The target is a bacterial DUF5666 domain-containing protein: MQRLTLFAAGLVLSTGALAHHGWSEYQSDKPLDLSGTIEQAGYEQPHGFVRLKTADNKTWLVVLAPPSRMESRGLAREMLKPGQRATVHGYPHRSKSDELRAENITIEGKKTELR

The starting design is a 76-residue minibinder: QNFMSSSQQQMKQQMKQQMEQMLEQMIKQLHRELKEDEEELKHASKKGRKEIEERRKRRRQIIFMLYMLEDIVDEW

Predicted structure:
């Protein structure tokens, strides 16, 4: 257990220069839950997305996962459609106040792990 | 890129899938450890709580680094 943890940390540090985009743009220490209605969705490379309108009338761009991972985890394309309610758990962007990258998304009680 | 042979493309996809599975298992293990830490916090002394919280912070940092590796593998 400790060896796996230390090994993973060492590996990431060795390749730190390669992680210049994607998750590095999000705040790991500020997990956030959002609930709302999907206004728009994309099921596309490199990562799917939803635009999620929350109760305070703010629309969030929620970054999901590649289509292959979403499909293998049971999040089908037809589940991401306008008017659908969703809850997401993820991390906000460092500089964009309305962008979040999700660890999971729940639709109709079905939670899909995106990581 | 598109110039790879069919056999080379198949090997690349198999290696990508193996890496994805390894990262998934490592991430799942770390999340299990975070959940176990939550249970330990319920009974911790003041000093014990600080040690657990520092360990949790470190584990979350490692998880985020694994997410960064996932982004790299996703682009293969």
């Amino acid at each position: 257990m400790q060896r796996l943890t230390l090994f993973a940390a060492g590996l990431v540090l060795s390749t730190g220069a390669l992680a210049h985009h994607g998750w590095s743009e999000y705040q790991s220490d500020k997990p956030l839950d959002l609930s709302g209605t999907i206004e728009q969705a994309g099921y596309e490379q490199p990562h799917g997305f939803v635009r999620l309108k929350t109760a305070d009338n703010k629309t969030w761009l929620v970054v999901l996962a590649p289509p292959s991972r979403m499909e293998s985890r049971g999040l089908a394309r037809e589940m991401l459609k306008p008017g659908q309610r969703a809850t997401v758990h993820g991390y906000p962007h460092r500089s964009k106040s309305d962008e979040l990258r999700a660890e999971n998304i729940t639709i109709e009680g079905k939670k899909t792990e995106l990581r | 890129q598109n110039f790879m042979s069919s056999s080379q493309q198949q090997m690349k996809q198999q290696m990508k899938q193996q890496m994805e599975q390894m990262l998934e298992q490592m991430i799942k293990q770390l999340h299990r450890e975070l959940k176990e830490d939550e249970e330990e916090l319920k009974h911790a002394s003041k000093k014990g709580r600080k040690e657990i919280e520092e360990r949790r912070k470190r584990r979350r940092q490692i998880i985020f680094m694994l997410y960064m590796l996932e982004d790299i593998v996703d682009e293969w």

The binder rests on the target through its second helix. Its Phe64 and Tyr67 lie against target Trp23, while its Asp71 and Asp74 form salt bridges with target Arg101 and Arg69, respectively. All structures and binding outcomes here are computed, and none has been measured.

## Step 1: M26F

Binder Met26, in helix 1, has no lasting target contact. With M26F introduced, predicted affinity holds about steady. The ring reaches target Leu4 and Phe7, but the binder shifts and its Met68 leaves target Ala19, perhaps an even trade. Met26 stays.

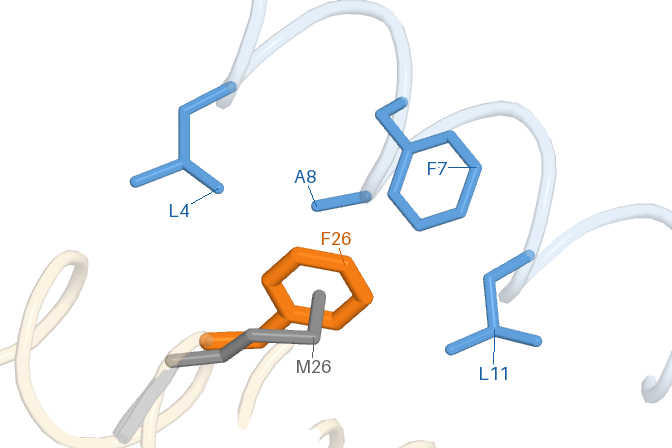
M26F beside target Leu4, Phe7, Ala8 and Leu11, with the old side chain gray, the new one orange and target residues blue. Here and below, any dashes link polar atoms that lie close in one sampled model; the text goes by what most predictions agree on, which may be fewer bonds.

## Step 2: M65V

Binder Met65, in helix 2, also lacks a steady partner. When it comes to M65V, modelled binding stays about where it was. Valine finds no partner either, and the starting design remains the running best.

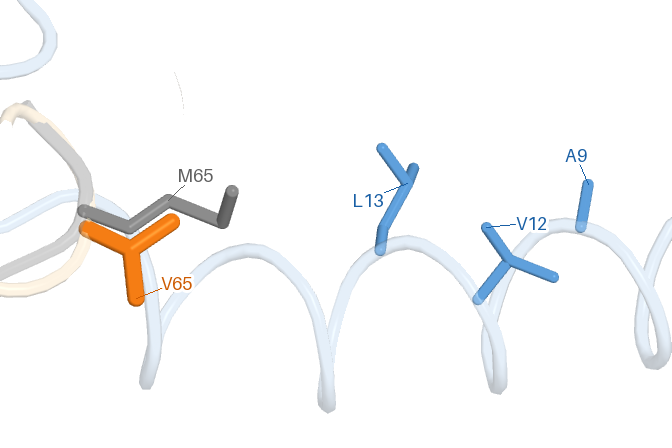
M65V with target Ala9, Val12 and Leu13.

## Step 3: H31K

Binder His31, in helix 1, only grazes target Glu103. If we introduce H31K, we see tighter predicted binding. Lysine hydrogen-bonds to the backbone of target Arg115, probably helped by its longer, flexible side chain. The mutation is carried forward.

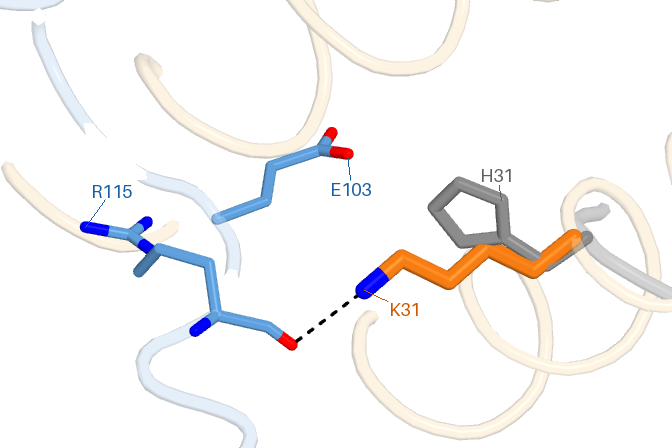
H31K with target Glu103 and Arg115.

## Step 4: Y67F

Binder Tyr67 lies against target Trp23, Glu103 and Arg115, hydrogen-bonding to Glu103 through its hydroxyl and to Arg115 through a backbone contact. The Y67F variant's computed affinity is higher than that of the running best, so it is kept.

Phenylalanine preserves the packing and the backbone bond, and binder Lys31 now forms salt bridges with target Glu103 and Glu113. Removing the hydroxyl may free Glu103 for a charged partner.

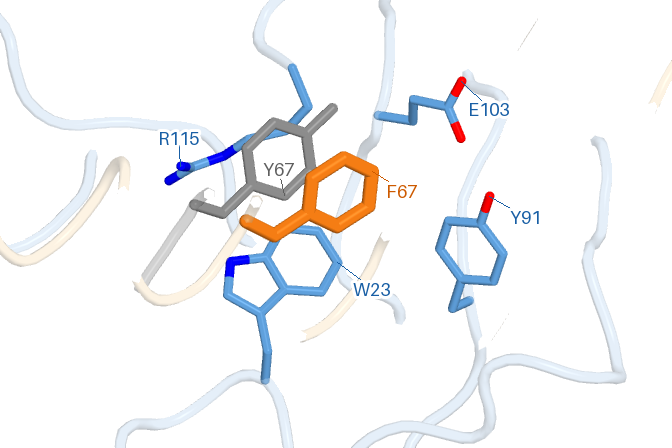
Y67F with target Trp23, Tyr91, Glu103 and Arg115.

## Step 5: R60F

Binder Arg60, in helix 2, rests on target loop residues Ser28 and Asp29. With R60F introduced, predicted affinity falls. The ring gives up that loop and merely brushes target Tyr91. A polar, acidic patch likely suits arginine better, and Arg60 stays.

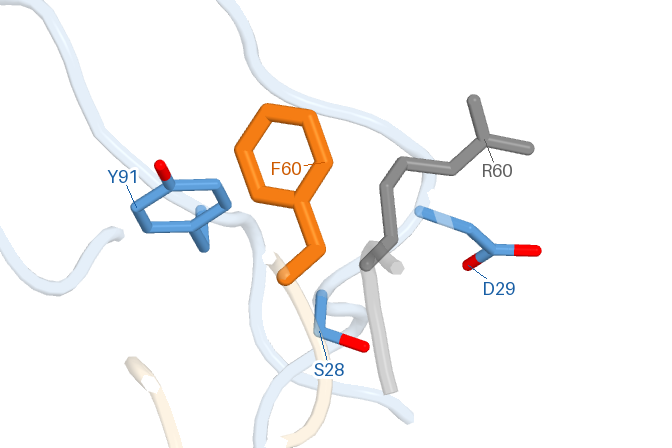
R60F with target Ser28, Asp29 and Tyr91.

## Step 6: K35A and I72M

Binder Lys35, in helix 1, has no steady partner, while Ile72, in helix 2, touches target His21. When it comes to K35A with I72M, expected binding is essentially unchanged. Neither new residue holds a contact, suggesting that the His21 contact matters little. Neither is kept.

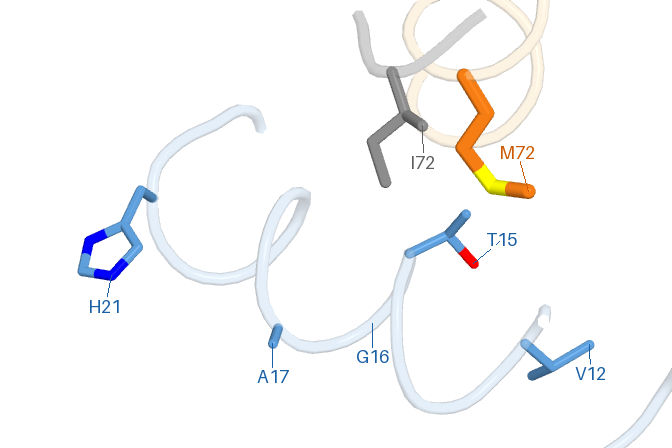
I72M with target Val12, Thr15, Gly16, Ala17 and His21.

## Step 7: M68Q and E70Q

In binder helix 2, Met68 lies against target His21, Trp23 and Ser24, and Glu70 forms salt bridges with target Arg69, Arg73 and Arg115. If we introduce M68Q and E70Q, we see tighter modelled binding, and both are carried forward.

Gln68 hydrogen-bonds to the backbone of target Trp23, while Gln70 only skims the three arginines. The new bond may outweigh the lost salt bridges, but neither mutation can be credited alone.

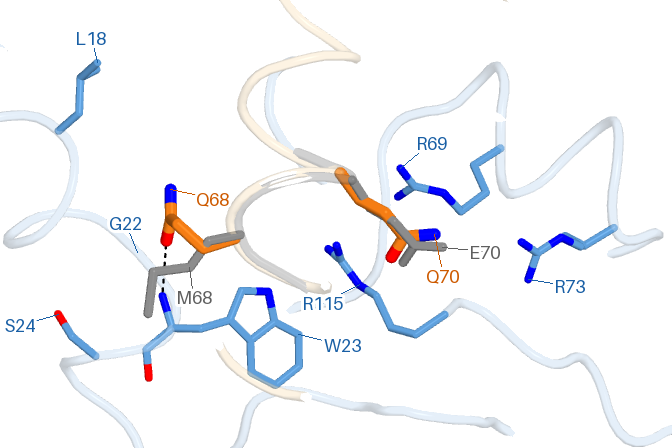
M68Q and E70Q with target Trp23, Ser24, Arg69, Arg73 and Arg115.

## Step 8: F64H

Binder Phe64 nestles among target Trp23, Tyr26, Gln27, Ser28 and Tyr91. The F64H variant's predicted affinity is lower than that of the running best. Histidine retains only Trp23 and Ser28, so the smaller, more polar ring probably fills this aromatic site less well. Phe64 stays.

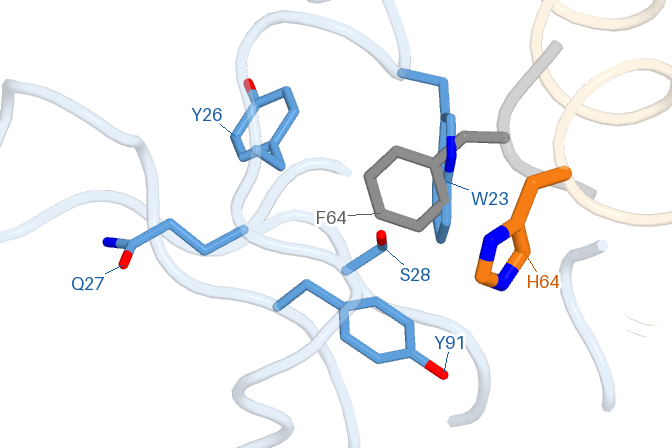
F64H with target Trp23, Tyr26, Gln27, Ser28 and Tyr91.

## Step 9: R60M and F64M

Binder Arg60 now touches target Ser28 and Pro31, next to the aromatic site that holds binder Phe64. With R60M and F64M introduced, computed affinity falls sharply, and both are dropped.

Met60 moves to target Tyr91, and Met64 misses target Tyr26 and Gln27. The hydrogen bonds of binder Phe67 and Gln68 also disappear. Losing the loop contacts and the flat ring together may unseat the helix, though their shares cannot be separated.

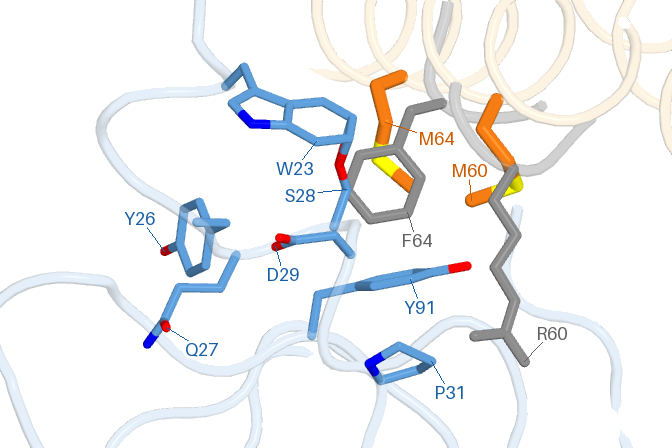
R60M and F64M with target Trp23, Tyr26, Gln27, Ser28, Pro31 and Tyr91.

## Step 10: Q70M

Binder Gln70 lightly touches target Arg69, Arg73 and Arg115. When it comes to Q70M, predicted binding gets much worse. Methionine presses against Arg69 and Arg115, and the backbone hydrogen bond between binder Phe67 and target Arg115 is lost. A nonpolar side chain may disturb these arginines enough to outweigh contacts gained elsewhere. Gln70 stays.

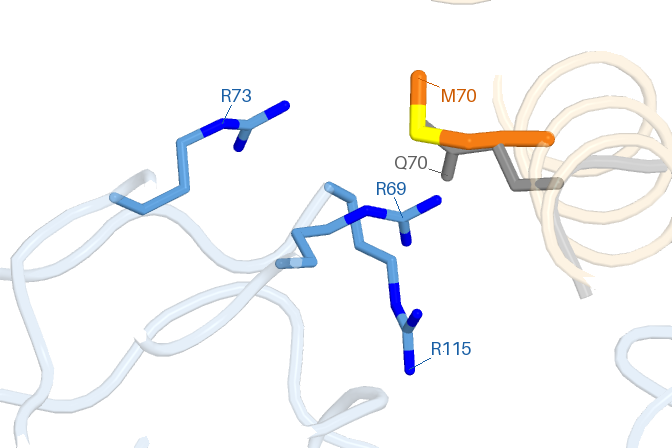
Q70M with target Arg69, Arg73 and Arg115.

## Step 11: Q70F

Binder Gln70 again starts at the edge of the three target arginines. If we introduce Q70F, we see far looser modelled binding. Like methionine, the ring lies against Arg69 and Arg115 and costs binder Phe67 its backbone bond. The repeat suggests that hydrophobic bulk here competes with that bond. The mutation is dropped.

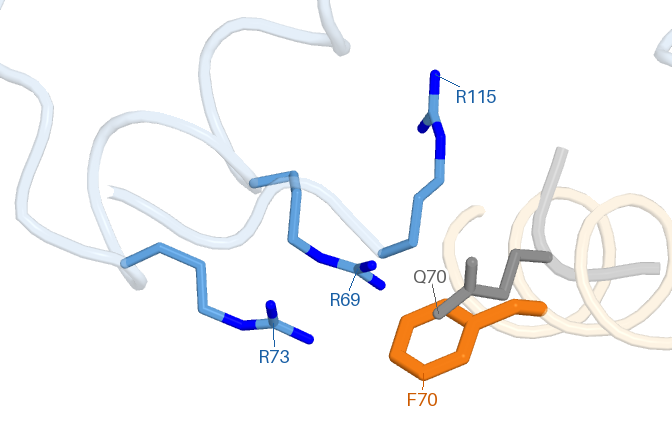
Q70F with target Arg69, Arg73 and Arg115.

## Step 12: K31P and Q68Y

Binder Lys31 pairs with target Glu103 and Glu113, and binder Gln68 bonds to the backbone of target Trp23. The predicted affinity of the variant with K31P and Q68Y is far below that of the running best, so neither is kept.

Pro31 has no steady contact, Tyr68 meets target Ala17 instead, and binder Phe64 loses part of its packing. Proline removes the charge and may also distort helix 1, but either mutation could contribute.

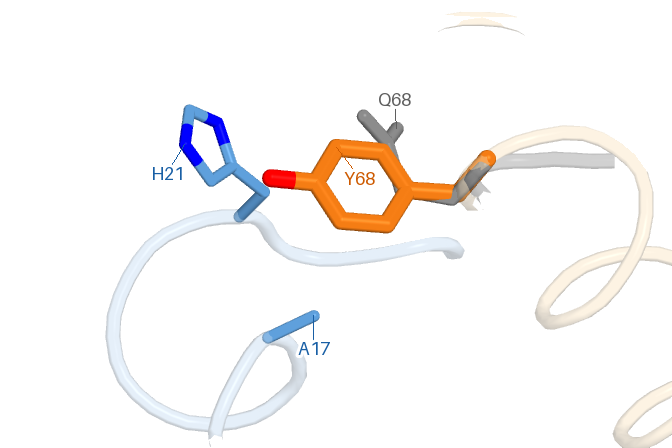
Q68Y with target Ala17 and His21, with the old binder laid onto the new pose.

## Step 13: E24T and F67Y

Binder Glu24, in helix 1, just reaches target Arg73, and binder Phe67 lies against target Trp23, Glu103 and Arg115. With E24T and F67Y introduced, expected affinity falls, and the pair is dropped.

Thr24 has no lasting contact. Tyr67 regains its hydrogen bond to Glu103, while binder Lys31 loses its packing there and its salt bridge to target Glu113. This fits the competition inferred in step 4, although E24T may also matter.

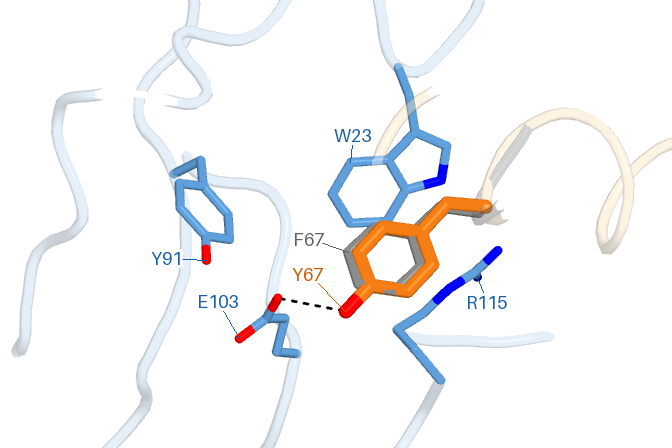
F67Y with target Trp23, Tyr91, Glu103 and Arg115.

## Step 14: E24R and F67Y

Binder Glu24 and Phe67 start with the same contacts. When it comes to E24R with F67Y, computed binding gets worse, so neither is kept.

Arg24 puts a positive charge near target Arg73, where repulsion is likely. Tyr67 again bonds to target Glu103 as binder Lys31 loses the same contacts, and this time the backbone bond from position 67 to target Arg115 goes too.

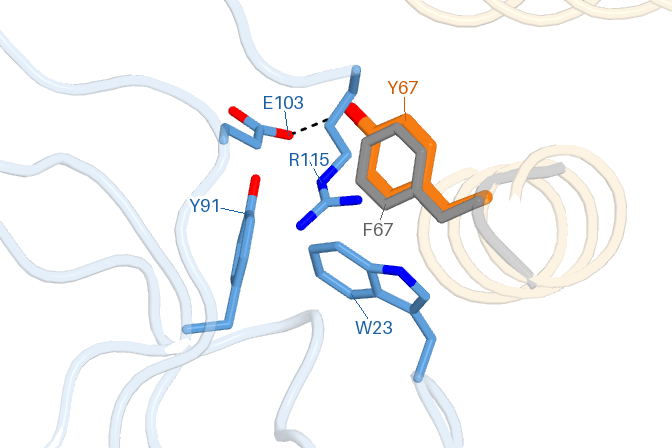
F67Y with target Trp23, Tyr91, Glu103 and Arg115.

## Step 15: E24D and L69M

Binder Glu24 still grazes target Arg73, and binder Leu69, in helix 2, has no steady partner. If we introduce E24D and L69M, we see tighter predicted binding, and both are carried forward.

Asp24 forms a salt bridge with Arg73, while Met69 makes no lasting contact. The shorter acid may hold its charge in a better position, although no variant tests it alone.

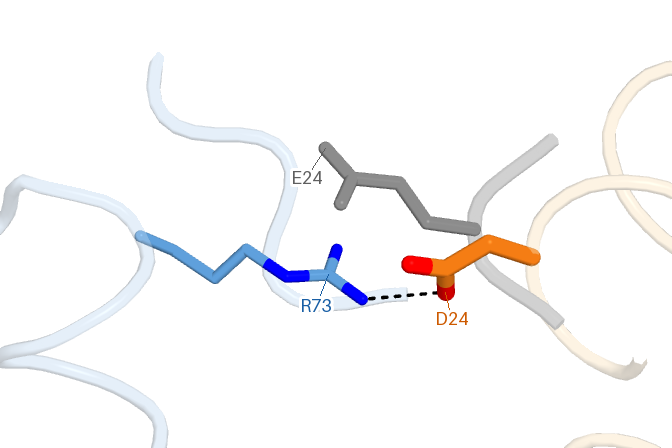
E24D with target Arg73.

## Step 16: E36Q

Binder Glu36, in helix 1, makes no steady target contact. The E36Q variant's modelled affinity is about the same as that of the running best. Gln36 also stays clear of the target, and contacts gained elsewhere as the binder shifts bring no evident benefit. Glu36 stays.

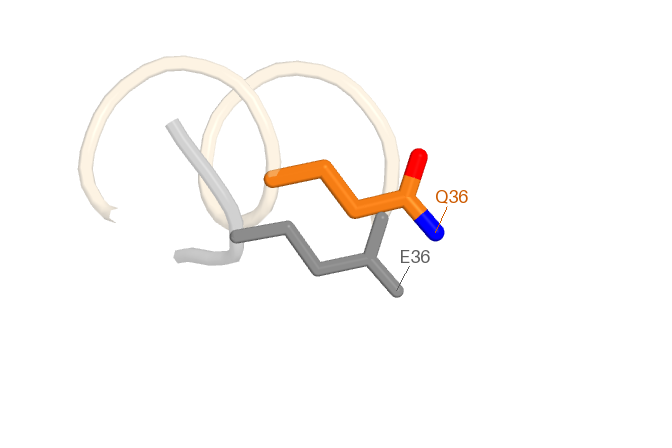
E36Q, with no target residue close enough to draw.

## Step 17: M4L

Binder Met4 sits in a loop with no lasting target contact. With M4L introduced, predicted affinity holds about steady. Leucine makes no contact either, which likely explains the result, and Met4 stays.

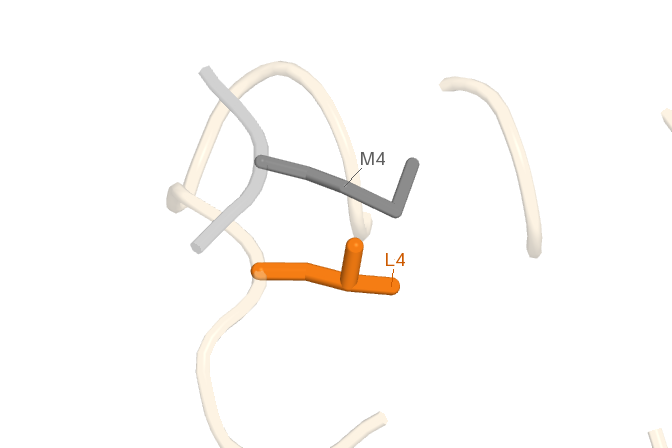
M4L, with no target residue close enough to draw.

## The final design

The best design comes from step 15 and carries E24D, H31K, Y67F, M68Q, L69M and E70Q. It is predicted to bind far better than the start, with a confidently modelled interface.

Its sequence is: QNFMSSSQQQMKQQMKQQMEQMLDQMIKQLKRELKEDEEELKHASKKGRKEIEERRKRRRQIIFMLFQMQDIVDEW

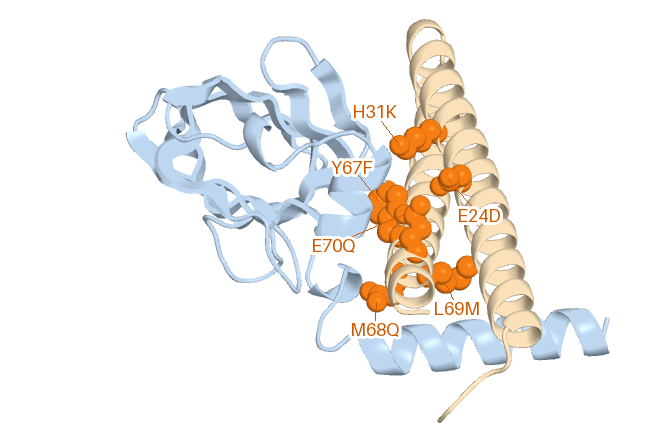
The final complex, with the target pale blue, the binder pale orange and side chains that differ from the start as orange spheres.

## What this target wants

The predictions favor an aromatic center on binder helix 2, with Phe64 among target Trp23, Tyr26 and Tyr91, and Phe67 against target Trp23, Glu103 and Arg115. Beside them, binder Gln68 offers a hydrogen bond to the Trp23 backbone.

Around this center they favor complementary charges: binder Lys31 for target Glu103 and Glu113, Arg60 by target Ser28 and Asp29, and Asp24 for target Arg73. Binder Asp71 pairs with target Arg101 and Arg115, and Asp74 with target Arg69, though neither aspartate is varied. Position 70 is an exception, where neutral glutamine serves despite the nearby arginines.

The predictions disfavor hydrophobic side chains at binder positions 60 and 70, histidine at 64 and tyrosine at 67. Methionine at 64, proline at 31, tyrosine at 68 and threonine or arginine at 24 also look unpromising, but appear only in paired mutations. Single mutations away from the main interface make little predicted difference.